Fitting a nanobody to a YetF domain-containing protein

A surface that mixes oily side chains with charged ones poses a chemical problem: a binder has to cover the nonpolar parts without leaving polar groups stripped of water and short of a partner. This site, a stretch of helices and loops on a YetF domain-containing protein from an unclassified Rhizobium, is that kind of surface.

Target sequence: MFGIDIGLSYFKRWAPGAARYMDGAPTVLISDGEVDFRAFHRARVSLDDVLTAARQNQGLERLEQIKSAVLEADGAVSIIPVS

Starting nanobody, 123 residues: ELQLVESGGGLVQAGGSLTVSCAASGFSLRYLTIGWSRQAPGKERELVAAISRDGSTYYADTVKGRFTISRDNAKNTLYLQMNSLKPEDTAMYYCAADPLLGGNYELEKFKYWGQGTQVTVSG

Here is the predicted structure of the unmutated complex.
């Protein structure tokens, strides 16, 4: 006797990382305050998009306030400000 | 990838004027600290002028009042207007960019360079 519902639930528990692993890898756009021009080109993201994320998520208004910017697999831009 | 191509160099008489241009491709100049350096034969390379994203400018003391840096963001082009030229201004002029967002006008931080355009000032 096969518990299809139990088997599907078990598979989902064992494979949640596999679903996330199949997403695109994060792209580092800015590192230690330096722009990675190739990364911006590959990601099809502008520096204006990074500024928008910095303002909305961190209240930052100037590019000089950004230490790191990462385009996450889900398309969000994560901002780490300078100390 | 950022590429920088200089043009507009040539031979000019002392006291004359010349404008050199730097066309950029692969990234918008409006976000960068970008500038001009020069190297004369037997001399070390020096930063002549630079302009930051916010429009702040730097000029070497040897060129203040004679040279004007400007940027046309629509054409993605950097300019250096050189007036009252002297034989001492004879050099290869290079366009250079600093990828650091909060950078200063330190020549060693300019990591992207063009191939240069020759300016020769005859006496």
């Amino acid at each position: 006797m096969f518990g299809i519902d139990i088997g599907l639930s078990y598979f989902k528990r064992w494979a949640p990382g596999a679903a996330r692993y199949m997403d695109g890898a994060p792209t580092v756009l800015i590192s230690d305050g330096e722009v990675d021009f190739r990364a911006f080109h590959r990601a099809r993201v502008s520096l204006d998009d990074v500024l928008t994320a910095a303002r909305q998520n961190q209240g930052l208004e100037r590019l000089e306030q950004i230490k790191s910017a990462v385009l996450e697999a889900d398309g969000a831009v994560s901002i780490i400000p300078v100390s | 990838e950022l590429q920088l191509v200089e043009s507009g160099g040539g031979l000019v008489q002392a006291g004359g004027s010349l404008t050199v241009s730097c066309a950029a491709s692969g990234f918008s100049l409006r976000y960068l600290t970008i500038g001009w350096s020069r190297q004369a034969p037997g001399k070390e390379r020096e930063l002549v002028a630079a302009i930051s994203r916010d429009g702040s400018t730097y000029y070497a003391d040897t060129v203040k009042g004679r040279f004007t840096i400007s940027r046309d963001n629509a054409k993605n082009t950097l300019y250096l207007q050189m007036n009252s030229l002297k034989p001492e201004d004879t050099a290869m002029y290079y366009c250079a960019a600093d990828p650091l967002l909060g950078g200063n006008y330190e020549l060693e931080k300019f990591k992207y360079w063009g191939q240069g355009t020759q300016v020769t000032v005859s006496g």

Every structure and outcome here is a prediction model's view of the interface, not a lab result. Residues are numbered sequentially along each chain, with no antibody numbering scheme, and the nanobody's binding loops are CDR1, CDR2 and CDR3. In each round, a script makes replacements in the current lead, the best binder so far. The starting design cannot be placed on the target with confidence.

Round 1. Problem: How is p.Phe27Val, in CDR1, expected to bind relative to the current lead? Solution: Binding is likely impaired. A broad aromatic ring gives way to a small branched side chain, but neither design has a reliable pose, so no lost contact can be blamed. The starting design stays.

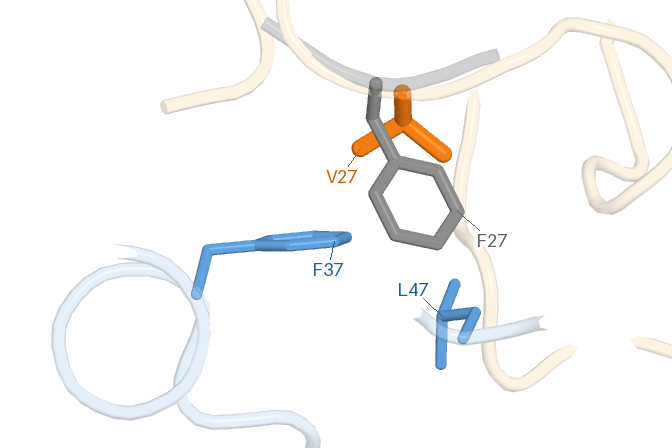
Binder p.Phe27Val near target Phe37 and Leu47, with the old binder laid onto the new pose; the old side chain is gray, the new one orange and target residues blue. The close-ups each come from a single predicted structure, whose polar contacts are dashed; the text goes by what most predictions agree on, which may be fewer bonds.

Round 2. Problem: Should p.Arg53Lys, in CDR2, be considered a downgrade? Solution: Yes, a predicted downgrade, and it is dropped. Lysine keeps the positive charge but lacks arginine's flat guanidinium group. With both poses uncertain, the cause remains open.

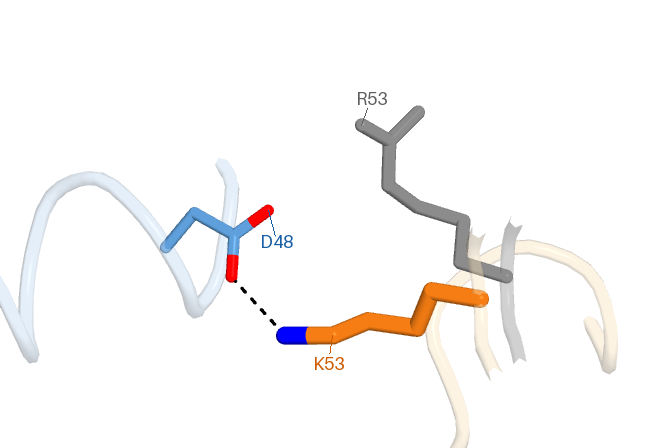
Binder p.Arg53Lys near target Asp48, with the old binder laid onto the new pose.

Round 3. Problem: If only improvements are worth keeping, does p.Phe27Leu qualify? Solution: It doesn't; predicted binding goes down. Leucine is closer to phenylalanine in size than valine is, yet the binder still finds no dependable placement. Both aliphatic substitutes fall short, which hints that the ring matters here.

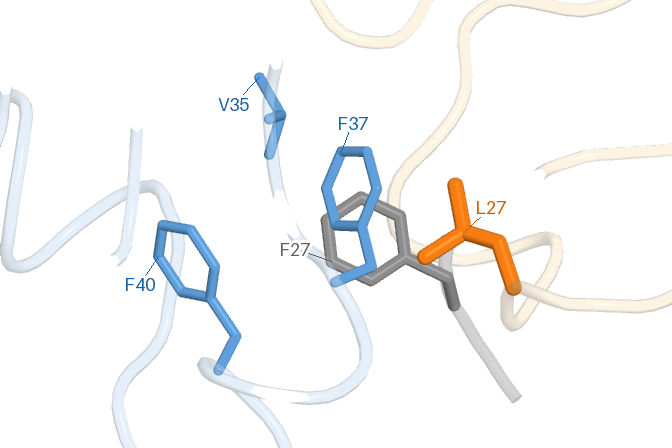
Binder p.Phe27Leu with target Val35, Phe37 and Phe40.

Round 4. Problem: What is the expected outcome of p.Arg30Tyr, in CDR1? Solution: Binding is likely comparable. Trading a positive charge for a neutral aromatic ring is a substantial chemical change, but the pose is unresolved either way. The current lead keeps Arg30.

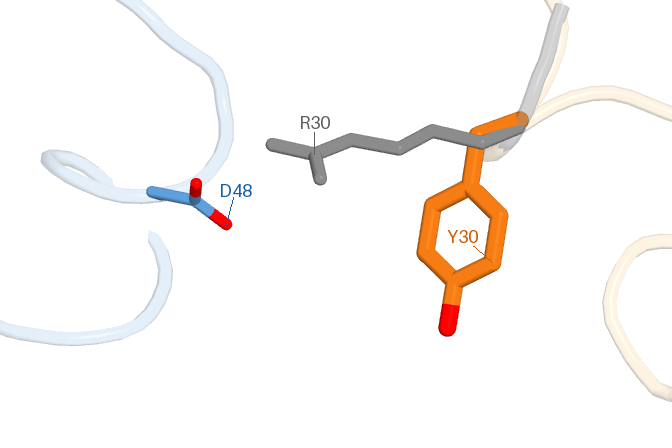
Binder p.Arg30Tyr with target Asp48.

Round 5. Problem: Is p.Pro99Arg, in CDR3, a step down from the current lead? Solution: Yes, by prediction, so proline stays. Its ring restricts the backbone, and a flexible arginine may loosen the loop. That is an inference from chemistry alone, since neither design docks convincingly.

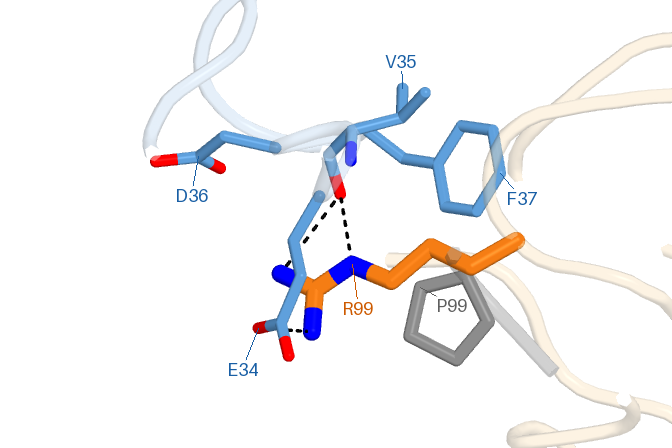
Binder p.Pro99Arg with target Glu34, Val35, Asp36 and Phe37.

Round 6. Problem: Does the CDR1 pair p.Arg30Lys/p.Ile34Met earn a place by improving binding? Solution: It doesn't; computed binding falls. One replacement keeps a positive charge and the other keeps a nonpolar side chain. They arrive together, with no trustworthy pose before or after, so neither can be singled out.

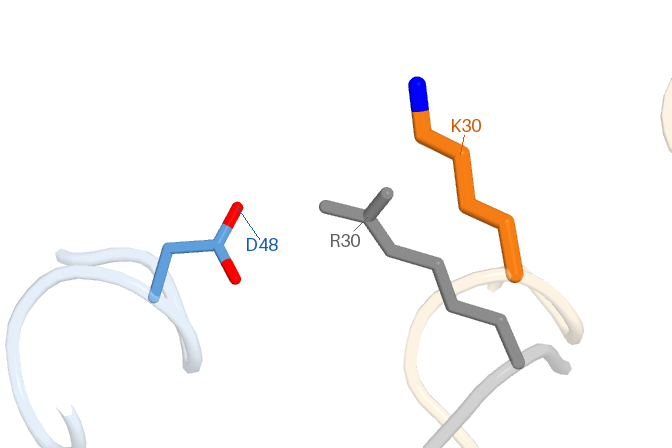
Binder p.Arg30Lys with target Asp48.

Round 7. Problem: How should p.Tyr31Trp, in CDR1, compare with the current lead? Solution: Predicted binding is about the same. The variant does have a readable pose, with the large indole ring lying against target Leu47, Asp48, Leu51 and Leu63. Leucines are natural company for tryptophan, but plausible contacts do not guarantee a gain, and binder Tyr31 stays.

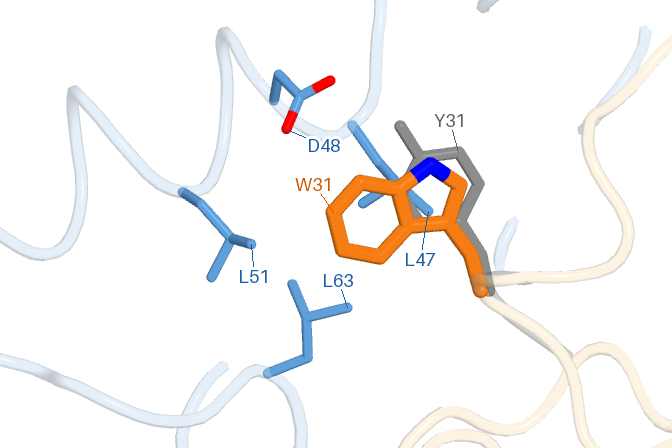
Binder p.Tyr31Trp with target Leu47, Asp48, Leu51 and Leu63.

Round 8. Problem: Does p.Tyr31Val count as a downgrade? Solution: Yes, modelled binding is weaker, and the replacement is discarded. The pose is uncertain with either tyrosine or valine. Since tryptophan is tolerated, this position may prefer a ring with more reach than valine offers.

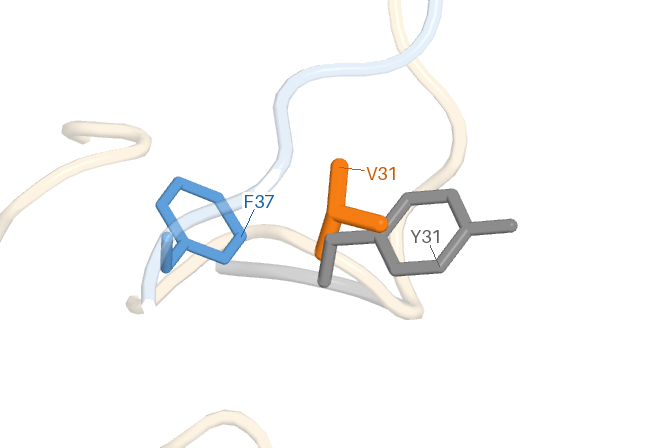
Binder p.Tyr31Val near target Phe37, with the old binder laid onto the new pose.

Round 9. Problem: On a budget that covers only better binders, does p.Leu100Asn/p.Gly102Arg qualify? Solution: It doesn't; expected binding goes down. The pair makes CDR3 more polar and removes a flexible glycine. No clear pose emerges, and the effects of the two replacements cannot be separated.

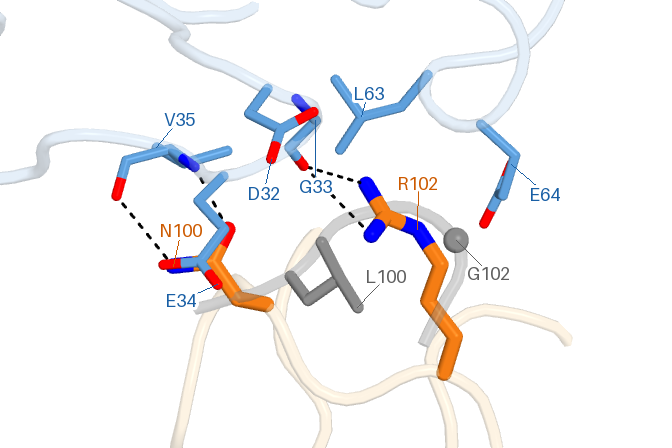
Binder p.Leu100Asn/p.Gly102Arg with target Asp32, Gly33, Glu34, Val35, Leu63 and Glu64.

Round 10. Problem: What is the expected effect of p.Leu100His, in CDR3? Solution: Binding is likely improved, and this becomes the current lead. Where the leucine design has no settled placement, binder His100 hydrogen-bonds to the backbone of target Asp32 and rests against target Gly33 and Glu34. A polar ring that can both pack and donate a hydrogen bond plausibly suits this acidic loop better than a hydrocarbon does.

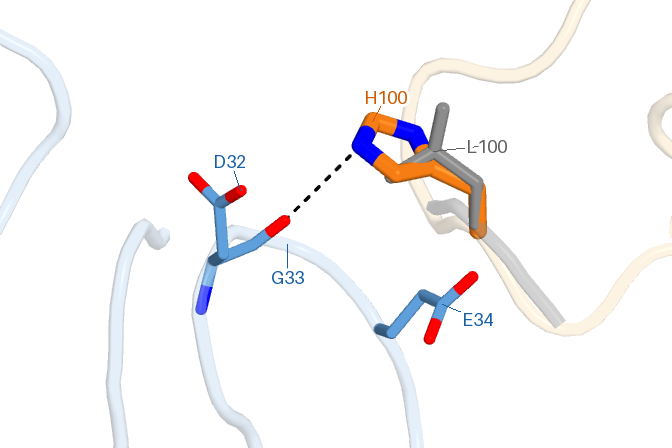
Binder p.Leu100His with target Asp32, Gly33 and Glu34.

Round 11. Problem: Should p.Arg53Ser, in CDR2, be considered a downgrade? Solution: No, a predicted upgrade, and it is carried forward. Binder Arg53 touches target Leu63 and forms a salt bridge with target Glu64, whereas serine makes no lasting contact. Elsewhere, binder Glu1 gains a salt bridge to target Arg38. Given the lysine result, a long positive side chain here may hinder the overall fit, even when its own contacts look attractive.

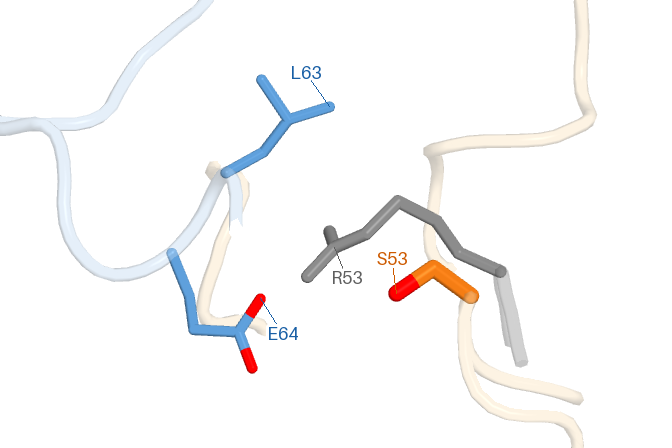
Binder p.Arg53Ser with target Leu63 and Glu64.

Round 12. Problem: Does p.Leu32Trp, in CDR1, make the cut as an improvement? Solution: It doesn't; predicted binding drops sharply. Binder Leu32 sits against target Phe37, and with tryptophan the complex no longer has a reliable arrangement. The indole is probably too bulky for this space, so leucine stays.

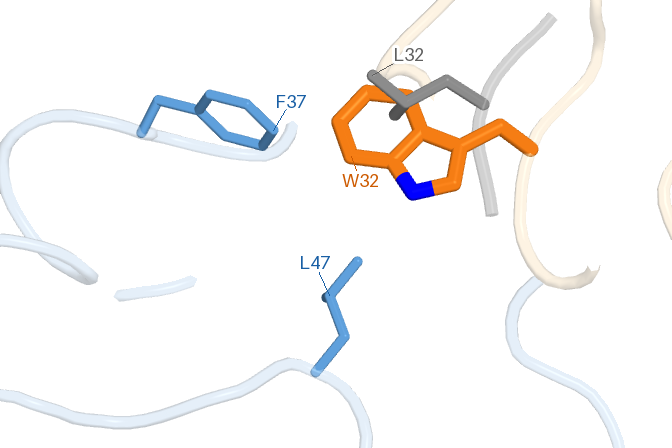
Binder p.Leu32Trp with target Phe37 and Leu47.

Round 13. Problem: Where is p.Gly102Ala, in CDR3, expected to stand against the current lead? Solution: It is likely comparable. Glycine only grazes target Glu64, while alanine's methyl group settles against it. That small nonpolar contact with a charged residue seems to add little, and it is not kept.

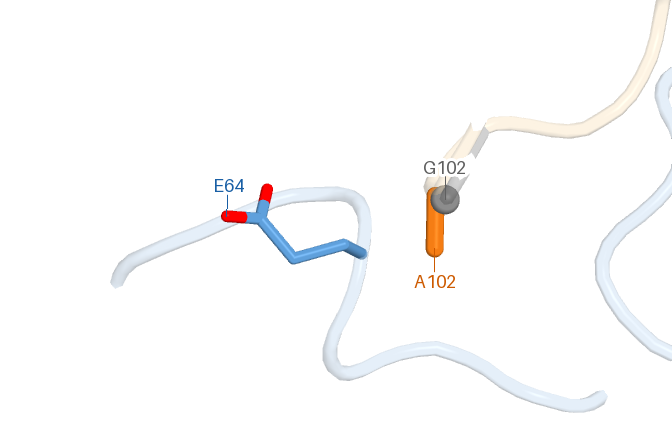
Binder p.Gly102Ala with target Glu64.

Round 14. Problem: Is p.Gly102Arg on its own a downgrade? Solution: No, a computed upgrade, and it joins the current lead. Arginine turns glycine's glancing touch into packing against target Glu64 and hydrogen-bonds to the backbone of target Glu64 and Ile66. Binder Pro99 also gains contact with target Glu34. Arginine's reach and hydrogen-bond donors probably supply what alanine cannot. The same replacement fares poorly in round 9, with binder Asn100 and Arg53 present, so context appears to matter.

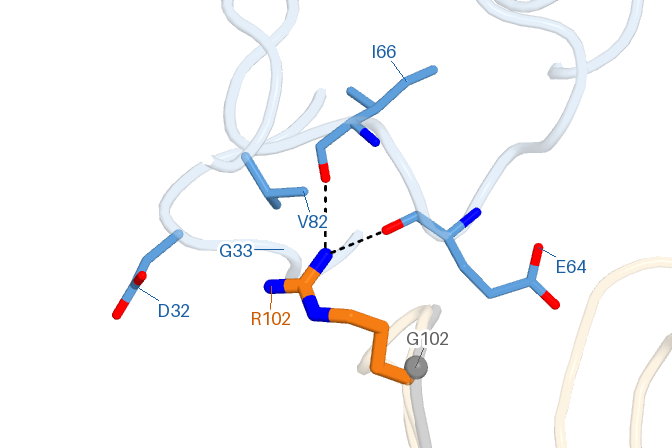
Binder p.Gly102Arg with target Asp32, Gly33, Glu64, Ile66 and Val82.

Round 15. Problem: Does p.Phe27His/p.Pro99Ile, spanning CDR1 and CDR3, qualify as a gain? Solution: It doesn't; modelled binding falls steeply, and both are dropped. Binder Phe27 covers target Val35, Phe37, Phe40 and Leu47. Histidine keeps the phenylalanine contacts and hydrogen-bonds to the target Phe37 backbone, but lets go of the valine and leucine. Binder Ile99 preserves proline's packing against target Glu34 and Phe37 and its backbone bond to target Val35. Elsewhere, binder Tyr31 reaches target Leu51, while binder Lys111 loses its salt bridge to target Glu34. Reduced nonpolar coverage and the lost bridge may explain the drop, though neither replacement is isolated.

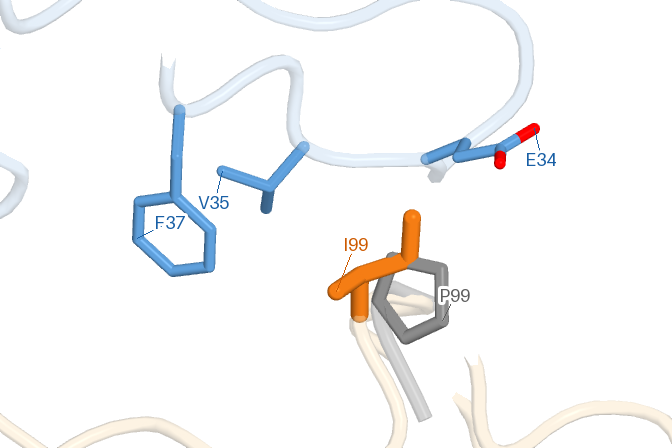
Binder p.Pro99Ile with target Glu34, Val35 and Phe37.

Round 16. Problem: What binding outcome is expected for the CDR3 pair p.Pro99His/p.Arg102Tyr? Solution: Binding is likely much impaired, so the current lead stands. Binder Pro99 and Arg102 both hydrogen-bond to the target's backbone, and without them the binder cannot be placed reliably. A changed loop shape, the loss of arginine's donors, or both could be responsible.

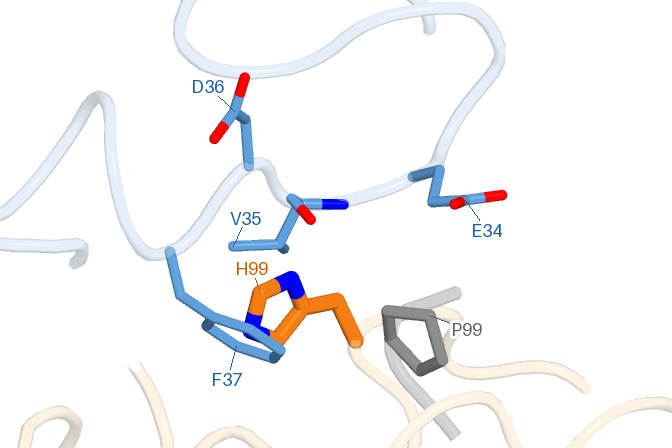
Binder p.Pro99His near target Glu34, Val35, Asp36 and Phe37, with the variant laid onto the earlier design's pose.

Round 17. Problem: Would p.His100Lys, in CDR3, be a downgrade? Solution: Yes, predicted binding weakens, and histidine stays. Lysine keeps the hydrogen bond to the backbone of target Asp32 and adds a salt bridge to that residue. However, histidine's packing against target Gly33 and Glu34 disappears, and binder Arg102 loses its bonds to the backbone of target Glu64 and Ile66. The new charge pair apparently fails to repay those losses.

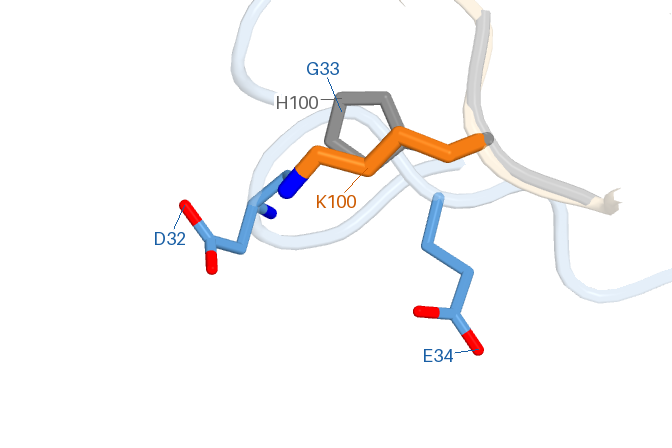
Binder p.His100Lys with target Asp32, Gly33 and Glu34.

Round 18. Problem: If improved binding is the price of admission, does the CDR1 pair p.Tyr31His/p.Leu32Ile qualify? Solution: It qualifies; predicted binding goes up, and both are kept. Like tyrosine, binder His31 lies against target Leu47, Asp48 and Leu63 and hydrogen-bonds to the aspartate. Binder Ile32 retains leucine's contact with target Phe37. The differences appear elsewhere: binder Arg30 gains a salt bridge to target Asp48, and binder His100 trades its contacts with target Asp32 and Gly33 for a hydrogen bond to target Glu34. This suggests a subtle reseating that cannot be credited to either replacement alone.

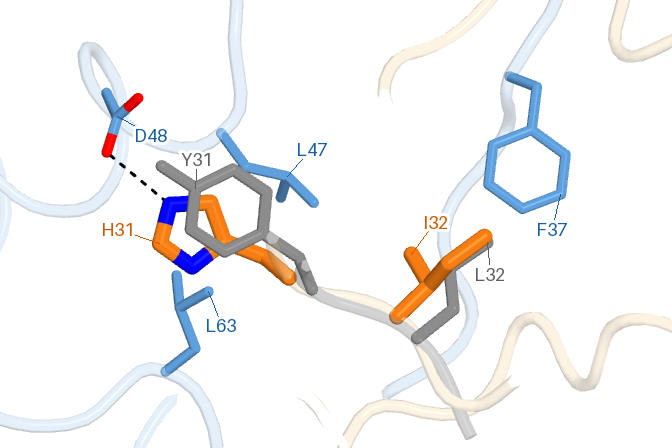
Binder p.Tyr31His/p.Leu32Ile with target Phe37, Leu47, Asp48 and Leu63.

The best design overall carries p.Tyr31His/p.Leu32Ile/p.Arg53Ser/p.Leu100His/p.Gly102Arg. It is predicted to bind far better than the start, with a confidently modelled interface.

Final sequence: ELQLVESGGGLVQAGGSLTVSCAASGFSLRHITIGWSRQAPGKERELVAAISSDGSTYYADTVKGRFTISRDNAKNTLYLQMNSLKPEDTAMYYCAADPHLRGNYELEKFKYWGQGTQVTVSG

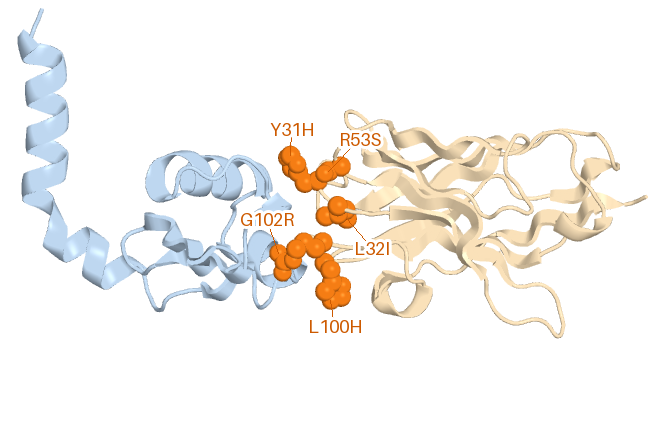
The whole final complex, with the target pale blue, the binder pale orange and side chains that differ from the start as orange spheres.

So what does this target want? The predictions favor a nonpolar core around target Phe37, which meets binder Leu2, Phe27, Ile32, Pro99 and Tyr112. On the binder, that means a phenyl ring at 27, a medium aliphatic side chain at 32 and proline at 99. Binder Leu101 extends the core over target Ile30, Val35 and Leu63, while the backbones of binder Pro99 and Leu101 pair with those of target Val35 and Gly33, respectively.

Around that core, the predictions favor well-placed donors and positive charges: binder Arg30 and His31 for target Asp48, binder His100 and Lys111 for target Glu34, and binder Arg102 for the backbone of target Glu64 and Ile66. At binder position 53, small serine does better than arginine or lysine. The changes they argue against in the binder are aliphatic substitutes at 27, valine at 31, tryptophan at 32, and a salt bridge gained at the expense of neighboring packing and hydrogen bonds.